# Designing a minibinder for translation initiation factor IF-3

Target, translation initiation factor IF-3: MPLGDCNISTPDNKQNRKNQEIRVPRVRVIGSDGEMVGVLSRDEALAKAEEEGLDLVEIQPQADPPVCKIMDFGKFKFEQQKKANEAKKKTKQVEIKELKFRPVTDEGDYQIKLRNMRRFLEEGDKVKVNIRFRGREMSHQELGREMAARIEADLGDDIVIESRPRLEGRQMVMMIAPKKKV

Starting binder: HNGMSEEERREQITLEVASLIFQIDQLEEALERIQKAEYQGVSVEDINKIIRTWNRLADRLVELVGILQ

Predicted complex (target, then binder):
């Protein structure tokens, strides 16, 4: 009694479609050159792909309206390995850590945050420094710039400043990234 | 034998790969624009959502291409 042949898991609810399989009345179309064409009816989109001798491929079926691209699907099969190889080389992109300071931060608190920043940067994380001004502190923006300069100096040569300190509303923000290890 | 079913399965996976590559490219472009704008007007939470989505899609892409081999 062979009962092991019914092991089909059918999560086919995420089907991507092409050409006549596309059933929605309107689609957002990206042209073969990557340029945004706009929202077209299904029939208009199919006609446009056919005029170019290409396929209409549903690349974001969950979007509203679904997004389709005009492309040579046969040619794509040969090119997809290249993109997958690029993805295999990356392990993961790392998230950004945020640390908050006051323009005047007590030394003990500063050292704890500095140690955390060093740890995050050693692990490859980017750090957003957020220096928040409250009340009358806004009249002393130079203190925020001095804190940012202190942080940069204390982190040393193993960092890159991806965004110099700047005021955004009541916060002075700076983005710090680890320097590529050599 | 199920040759037709196998060919339809592989085509469906290839269509999914096309979708993943497009979405990954969109996320990479978004991150590049954010960096060029020096992170103005965007929260860390929003950036990290983009990064987490990128990582998930990249893992899925590697998985699906592996099935096609």
């Amino acid at each position: 009694m062979p009962l092991g042949d019914c092991n089909i898991s059918t999560p086919d609810n995420k089907q991507n479609r092409k050409n006549q399989e596309i059933r929605v009345p309107r689609v957002r179309v990206i042209g073969s050159d990557g340029e945004m064409v706009g929202v077209l009816s299904r029939d208009e989109a199919l006609a446009k792909a056919e005029e170019e001798g290409l396929d209409l491929v549903e690349i974001q079926p969950q979007a509203d309206p679904p997004v389709c691209k005009i492309m040579d699907f046969g040619k794509f099969k040969f090119e997809q390995q290249k993109k997958a190889n690029e993805a295999k080389k990356k392990t993961k992109q790392v998230e950004i850590k945020e640390l908050k300071f006051r323009p005047v931060t007590d030394e003990g608190d500063y050292q704890i945050k500095l140690r955390n920043m060093r740890r995050f940067l050693e692990e490859g994380d980017k750090v957003k420094v957020n220096i928040r001004f409250r009340g009358r502190e806004m009249s002393h923006q130079e203190l925020g710039r001095e804190m940012a300069a202190r942080i940069e100096a204390d982190l040393g040569d193993d960092i890159v400043i991806e965004s110099r300190p700047r005021l955004e509303g009541r916060q002075m923000v700076m983005m710090i990234a680890p320097k590529k290890k050599v | 034998h199920n040759g037709m079913s196998e060919e339809e399965r592989r085509e469906q996976i290839t269509l999914e790969v096309a979708s993943l590559i497009f979405q990954i490219d969109q996320l990479e472009e978004a991150l590049e624009r954010i960096q060029k704008a020096e992170y103005q007007g965007v929260s860390v939470e929003d950036i990290n959502k983009i990064i987490r989505t990128w990582n998930r899609l990249a893992d899925r892409l590697v998985e699906l291409v592996g099935i096609l081999q």

All structures and binding outcomes here are computed predictions, untested by experiment.

## Step 1: Ile51Lys

Binder Ile51 rests against target Gln93, Val94 and Glu95. How does predicted affinity change with Ile51Lys?

Result: It holds steady, and the starting design stays. Lysine trades target Glu95 for Ile96 and hydrogen-bonds to the Val94 backbone, apparently an even exchange.

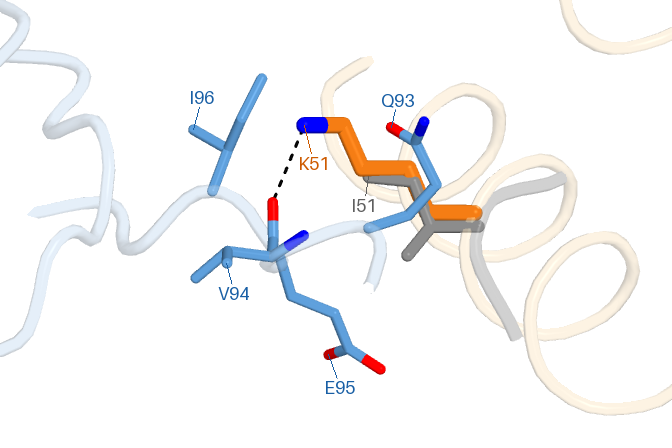
Ile51Lys, with the old side chain gray, the new one orange, and target Gln93, Val94, Glu95 and Ile96 blue. In every panel, a dashed line is a polar contact in that particular model; the text follows the consensus of the predictions, so the two can differ.

## Step 2: Thr14Ser/Trp54Arg

Binder Thr14 touches target Phe73, Phe76 and Lys77, while binder Trp54 meets Lys90 and Gln93. Could Thr14Ser/Trp54Arg weaken the interaction?

Result: Unlikely; the pair is predicted to strengthen it and is kept. Ser14 leaves target Phe76 and hydrogen-bonds to Gln80, Arg54 only grazes target residues 90–93, and binder Glu11 gains a salt bridge to target Lys77. The polar contacts may help, but neither mutation can be credited alone.

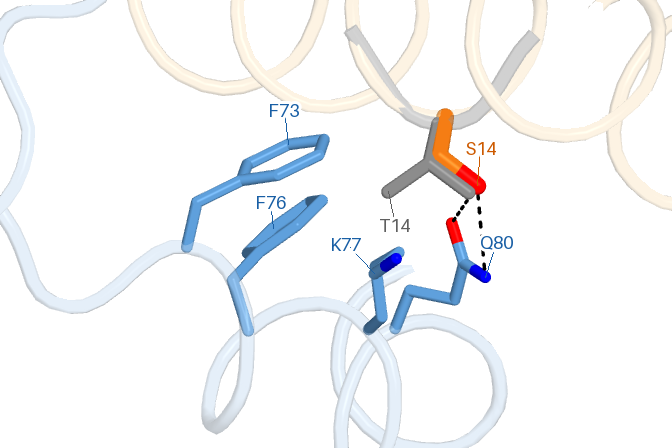
Thr14Ser beside target Phe73, Phe76, Lys77 and Gln80.

## Step 3: Ile21Glu/Arg54Gln

Binder Ile21 lies against target Phe76 and Lys83, while binder Arg54 brushes residues 90–93. Does Ile21Glu/Arg54Gln disrupt association?

Result: Yes, predicted association suffers greatly, and the pair is dropped. No reliable bound structure emerges. Burying a charge against target Phe76 may be costly, though either mutation could be responsible.

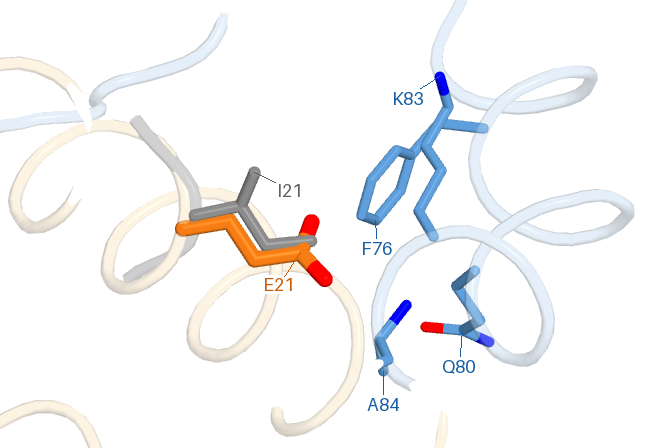
Ile21Glu overlaid on the earlier pose, with target Phe76, Gln80, Lys83 and Ala84.

## Step 4: Phe22Trp

Binder Phe22, in the first helix, contacts target Ile30, Ile59 and Gln60. What does Phe22Trp do to affinity?

Result: Nothing meaningful is predicted, so Phe22 stays. Tryptophan exchanges target Ile30 for Val67, suggesting that this patch accepts either aromatic side chain.

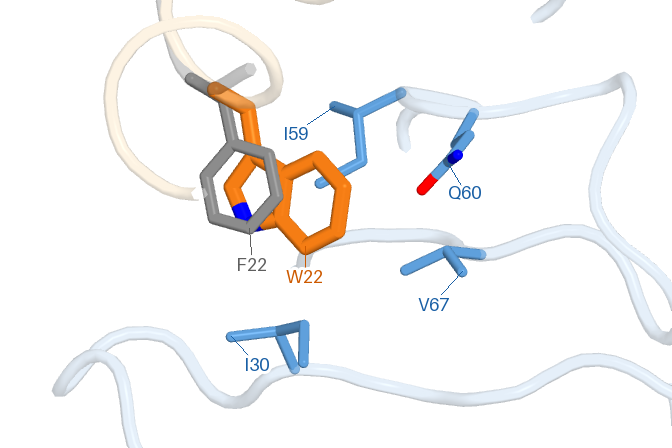
Phe22Trp among target Ile30, Ile59, Gln60 and Val67.

## Step 5: Val17Ser

Binder Val17, in the first helix, touches target Phe76. How does predicted affinity respond to Val17Ser?

Result: It rises, and Ser17 is kept. Serine still touches target Phe76. Farther away, binder Arg54 settles against target Lys90 and hydrogen-bonds to Thr91, while binder Asp59 loses a salt bridge to target Lys92. The local contacts do not explain the gain; a subtle resettling might.

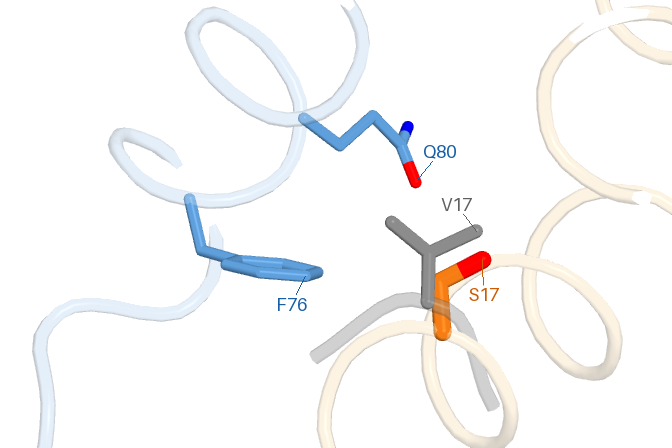
Val17Ser beside target Phe76 and Gln80.

## Step 6: Asn2Pro/Glu38Gly

In the binder's loops, Asn2 has no lasting target contact, and the Glu38 backbone hydrogen-bonds to target Ser163 and Arg166. Could Asn2Pro/Glu38Gly weaken the interaction?

Result: Unlikely; it is expected to stay similar, and neither mutation is kept. Gly38 retains the bond to target Ser163, which needs no binder side chain.

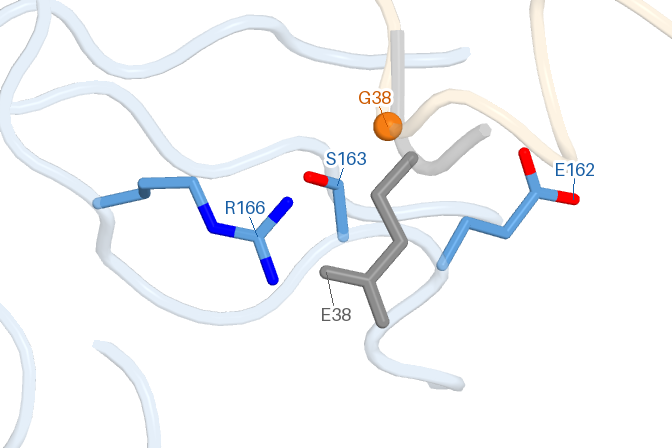
Glu38Gly near target Glu162, Ser163 and Arg166.

## Step 7: Leu15Glu/Asn48Phe

Binder Leu15 nestles among target Asn16, Lys18 and Phe73. Binder Asn48 touches target Glu95 and Ile96, hydrogen-bonding to the latter's backbone. Does Leu15Glu/Asn48Phe disrupt association?

Result: Yes, severe disruption is predicted, and both are discarded. The binder cannot be placed with confidence. Charging a hydrophobic contact and removing a hydrogen-bonding amide could each contribute.

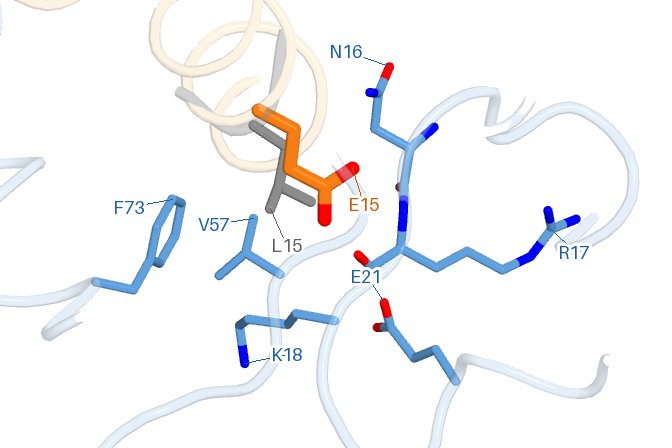
Leu15Glu overlaid on the earlier pose, with target residues including Asn16, Lys18 and Phe73.

## Step 8: Ile51Arg

In the best design so far, Ile51 in the second helix touches only target Val94. What does Ile51Arg do to affinity?

Result: It raises predicted affinity and is carried forward. Arginine keeps the contact and hydrogen-bonds to the target's Val94 backbone, despite approaching its positively charged Lys126. Lysine made that bond without benefit in step 1, so arginine's broader guanidinium group or the intervening mutations may matter.

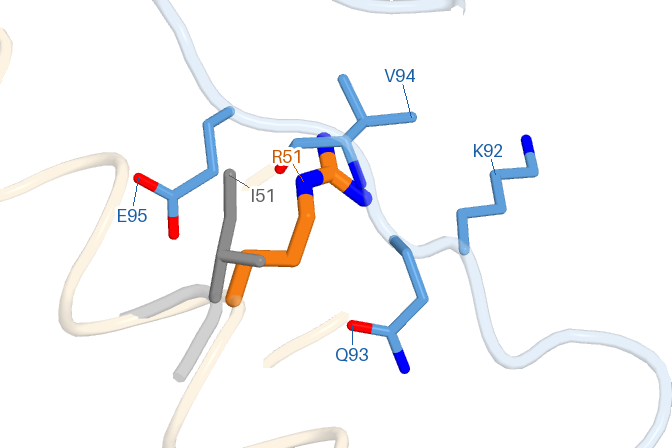
Ile51Arg alongside target Lys92, Gln93, Val94 and Glu95.

## Step 9: Glu38Asp

Binder Glu38 engages target Ser163 and Arg166 through its backbone. What change in predicted affinity follows Glu38Asp?

Result: Predicted affinity holds steady, so Glu38 remains. Aspartate keeps the backbone bond to target Arg166. Binder Gln12 and Arg51 lose their hydrogen bonds to the target backbone, suggesting that neither bond is decisive.

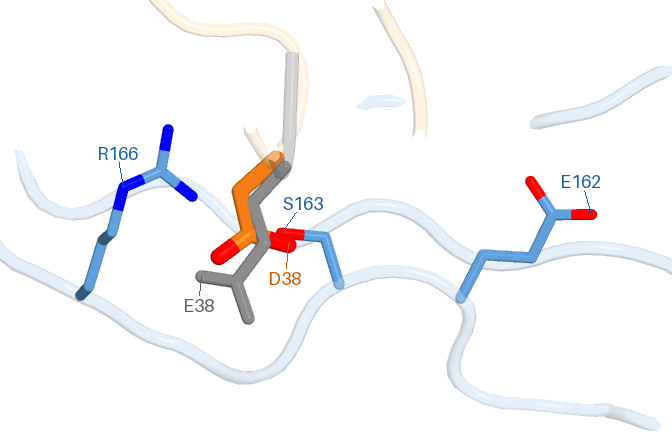
Glu38Asp near target Glu162, Ser163 and Arg166.

## Step 10: Ile47Phe

Binder Ile47, in the second helix, leans on target Ile96. Could Ile47Phe weaken the interaction?

Result: Yes, weaker binding is predicted, and Ile47 stays. Phenylalanine still meets target Ile96, but the binder's neighboring loop rearranges its contacts, with Gln40 leaving target Arg166. The larger ring may fit this strand less well.

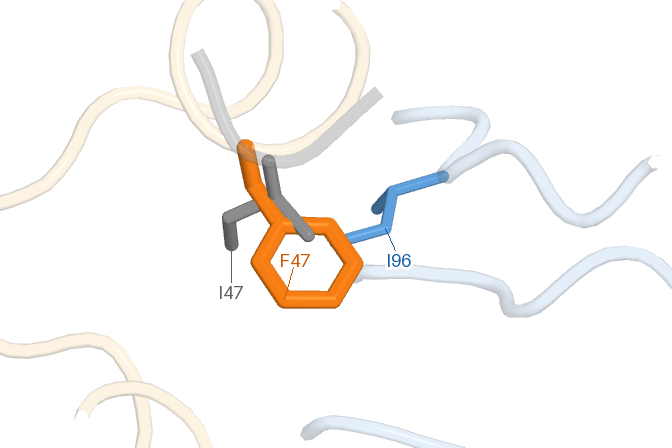
Ile47Phe against target Ile96.

## Step 11: Asn55Tyr

Binder Asn55, in the second helix, touches target Thr91 and hydrogen-bonds to the Lys92 backbone. Does Asn55Tyr disrupt association?

Result: Yes, modeled association is far weaker, so the mutation is dropped. Tyrosine touches target Thr91 and Gln93 but loses the hydrogen bond, and binder Glu28, Arg51 and Arg54 also lose polar contacts. The ring is probably too bulky beside this target loop.

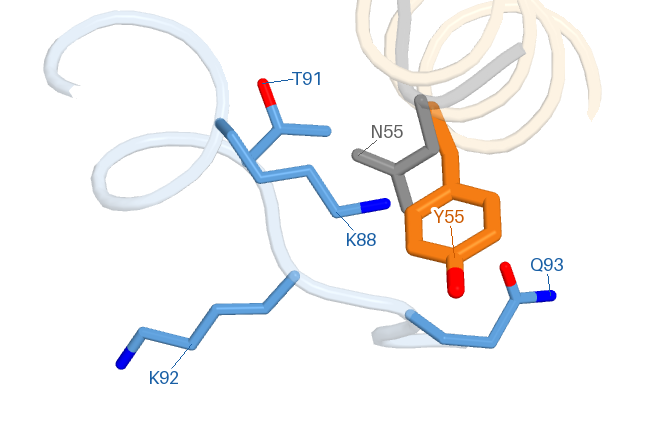
Asn55Tyr with target Lys88, Thr91, Lys92 and Gln93.

## Step 12: Asn55Gln

The short amide of binder Asn55 meets target Thr91 and the Lys92 backbone. What does lengthening it through Asn55Gln do to affinity?

Result: It sharply lowers predicted affinity, and Asn55 stays. Glutamine touches target Thr91 but misses the backbone bond, and binder Arg54 loses its bond to that threonine. As with tyrosine, asparagine's exact reach seems to matter.

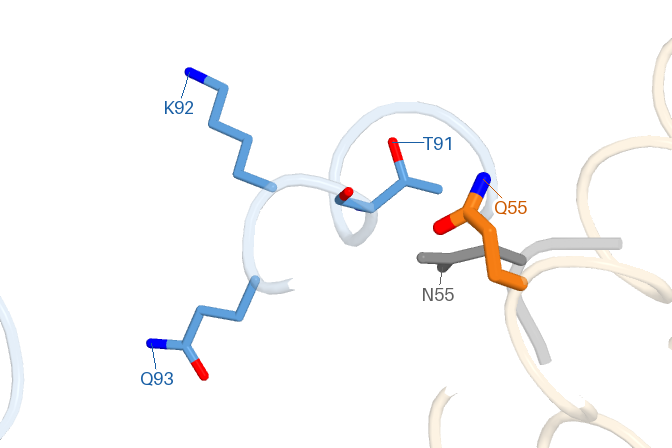
Asn55Gln with target Thr91, Lys92 and Gln93.

## Step 13: Glu11Val

Binder Glu11, in the first helix, forms salt bridges with target Lys18 and Lys77, touches Phe73 and lies near Glu21. How does Glu11Val change predicted affinity?

Result: It falls steeply, so Glu11 is retained. Valine only skims target Glu58 and Phe73, and the binder shifts. The lost salt bridges probably anchored this helix.

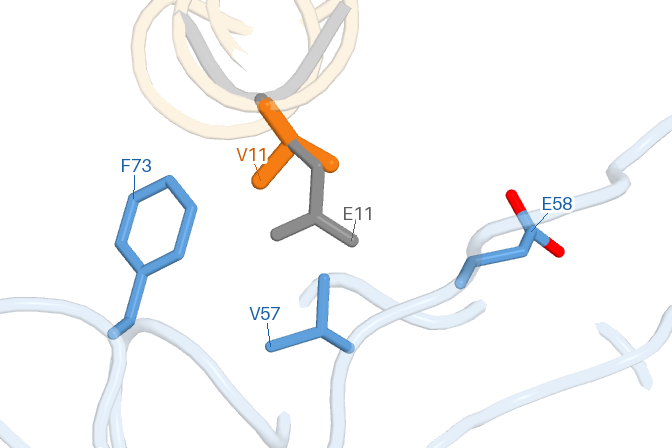
Glu11Val with the old binder overlaid on the new pose, near target Val57, Glu58 and Phe73.

## Step 14: Glu38Asn

Between the binder's helices, the Glu38 backbone bonds to target Ser163 and Arg166. Could Glu38Asn weaken the interaction?

Result: Unlikely; computed binding is similar, and the best design so far is unchanged. Asparagine hydrogen-bonds to target Ser163 while nearby contacts reshuffle. A negative charge appears unnecessary here.

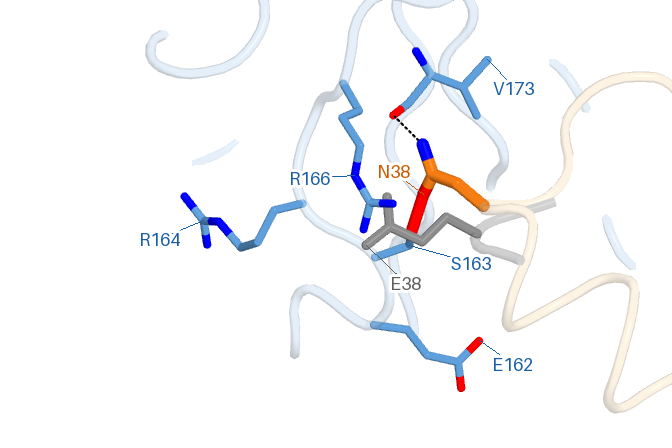
Glu38Asn near target residues including Glu162, Ser163 and Arg166.

## Step 15: Glu11Tyr/Glu28Gln

Binder Glu11 pairs with target Lys18 and Lys77, and binder Glu28 with target Lys90. Does Glu11Tyr/Glu28Gln disrupt association?

Result: Yes, predicted association is much weaker, and both are rejected. No dependable binding arrangement is found. Both mutations remove charges facing lysines; step 13 suggests that losing Glu11 could suffice, leaving Glu28's share unknown.

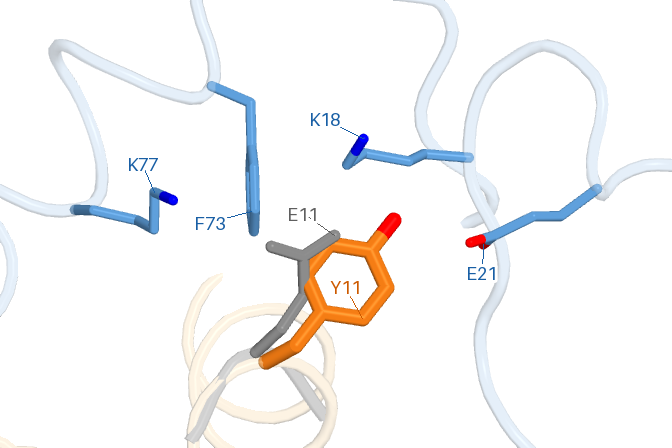
Glu11Tyr overlaid on the earlier pose, with target Lys18, Glu21, Phe73 and Lys77.

## Step 16: Lys49Arg

Binder Lys49, in the second helix, makes no persistent target contact. What does Lys49Arg do to affinity?

Result: Predicted affinity stays about level, and Lys49 remains. Arginine also lacks a stable target partner, which likely explains the indifference.

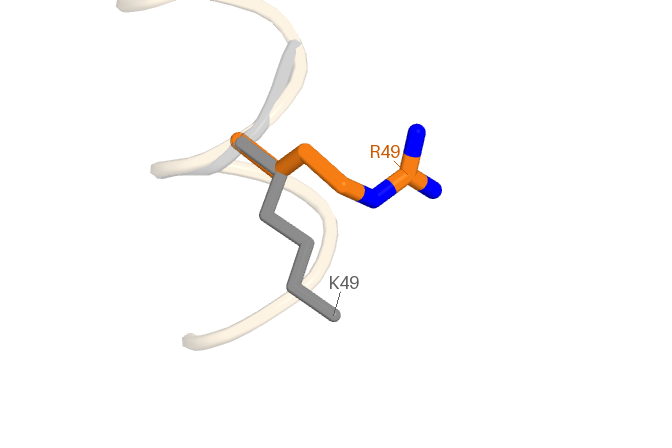
Lys49Arg, with no target residue close enough to show.

## The best design

The best design carries Thr14Ser/Val17Ser/Ile51Arg/Trp54Arg and is predicted to bind far better than the start, with a confidently modeled interface.

Final binder: HNGMSEEERREQISLESASLIFQIDQLEEALERIQKAEYQGVSVEDINKIRRTRNRLADRLVELVGILQ

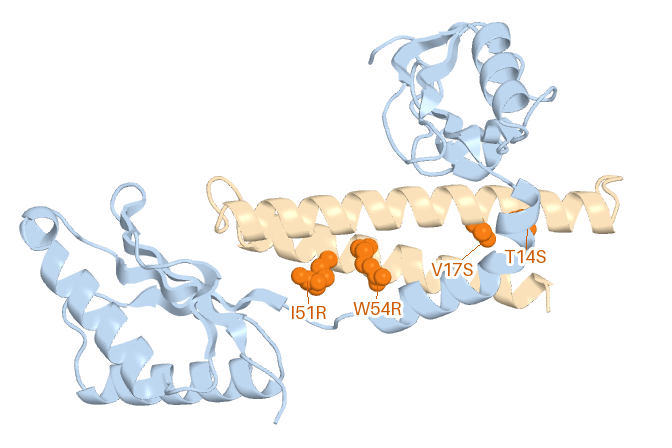
The final complex, with the target pale blue, the binder pale orange and the mutated side chains as orange spheres.

## What this target wants from a binder

On the binder's first helix, the predictions favor an acid at position 11, between target Lys18 and Lys77. Small serines suit positions 14 and 17, although Ser14 was introduced only together with Arg54. Hydrophobic Leu15 and Ile21 cover target Phe73 and Phe76, and position 22 accepts phenylalanine or tryptophan.

On the second helix, they favor isoleucine at 47 against target Ile96, arginine at 51 beside target Val94, and especially asparagine at 55, reaching the target's Lys92 backbone. Binder Asn48 and Arg54 also bond to the target backbone, though neither was varied alone. Binder positions 2, 38 and 49 tolerate the changes tried.

The predictions argue against removing the charge at binder position 11 or enlarging residues 47 and 55. Acids at 15 and 21 also look risky, but that evidence comes only from paired mutations.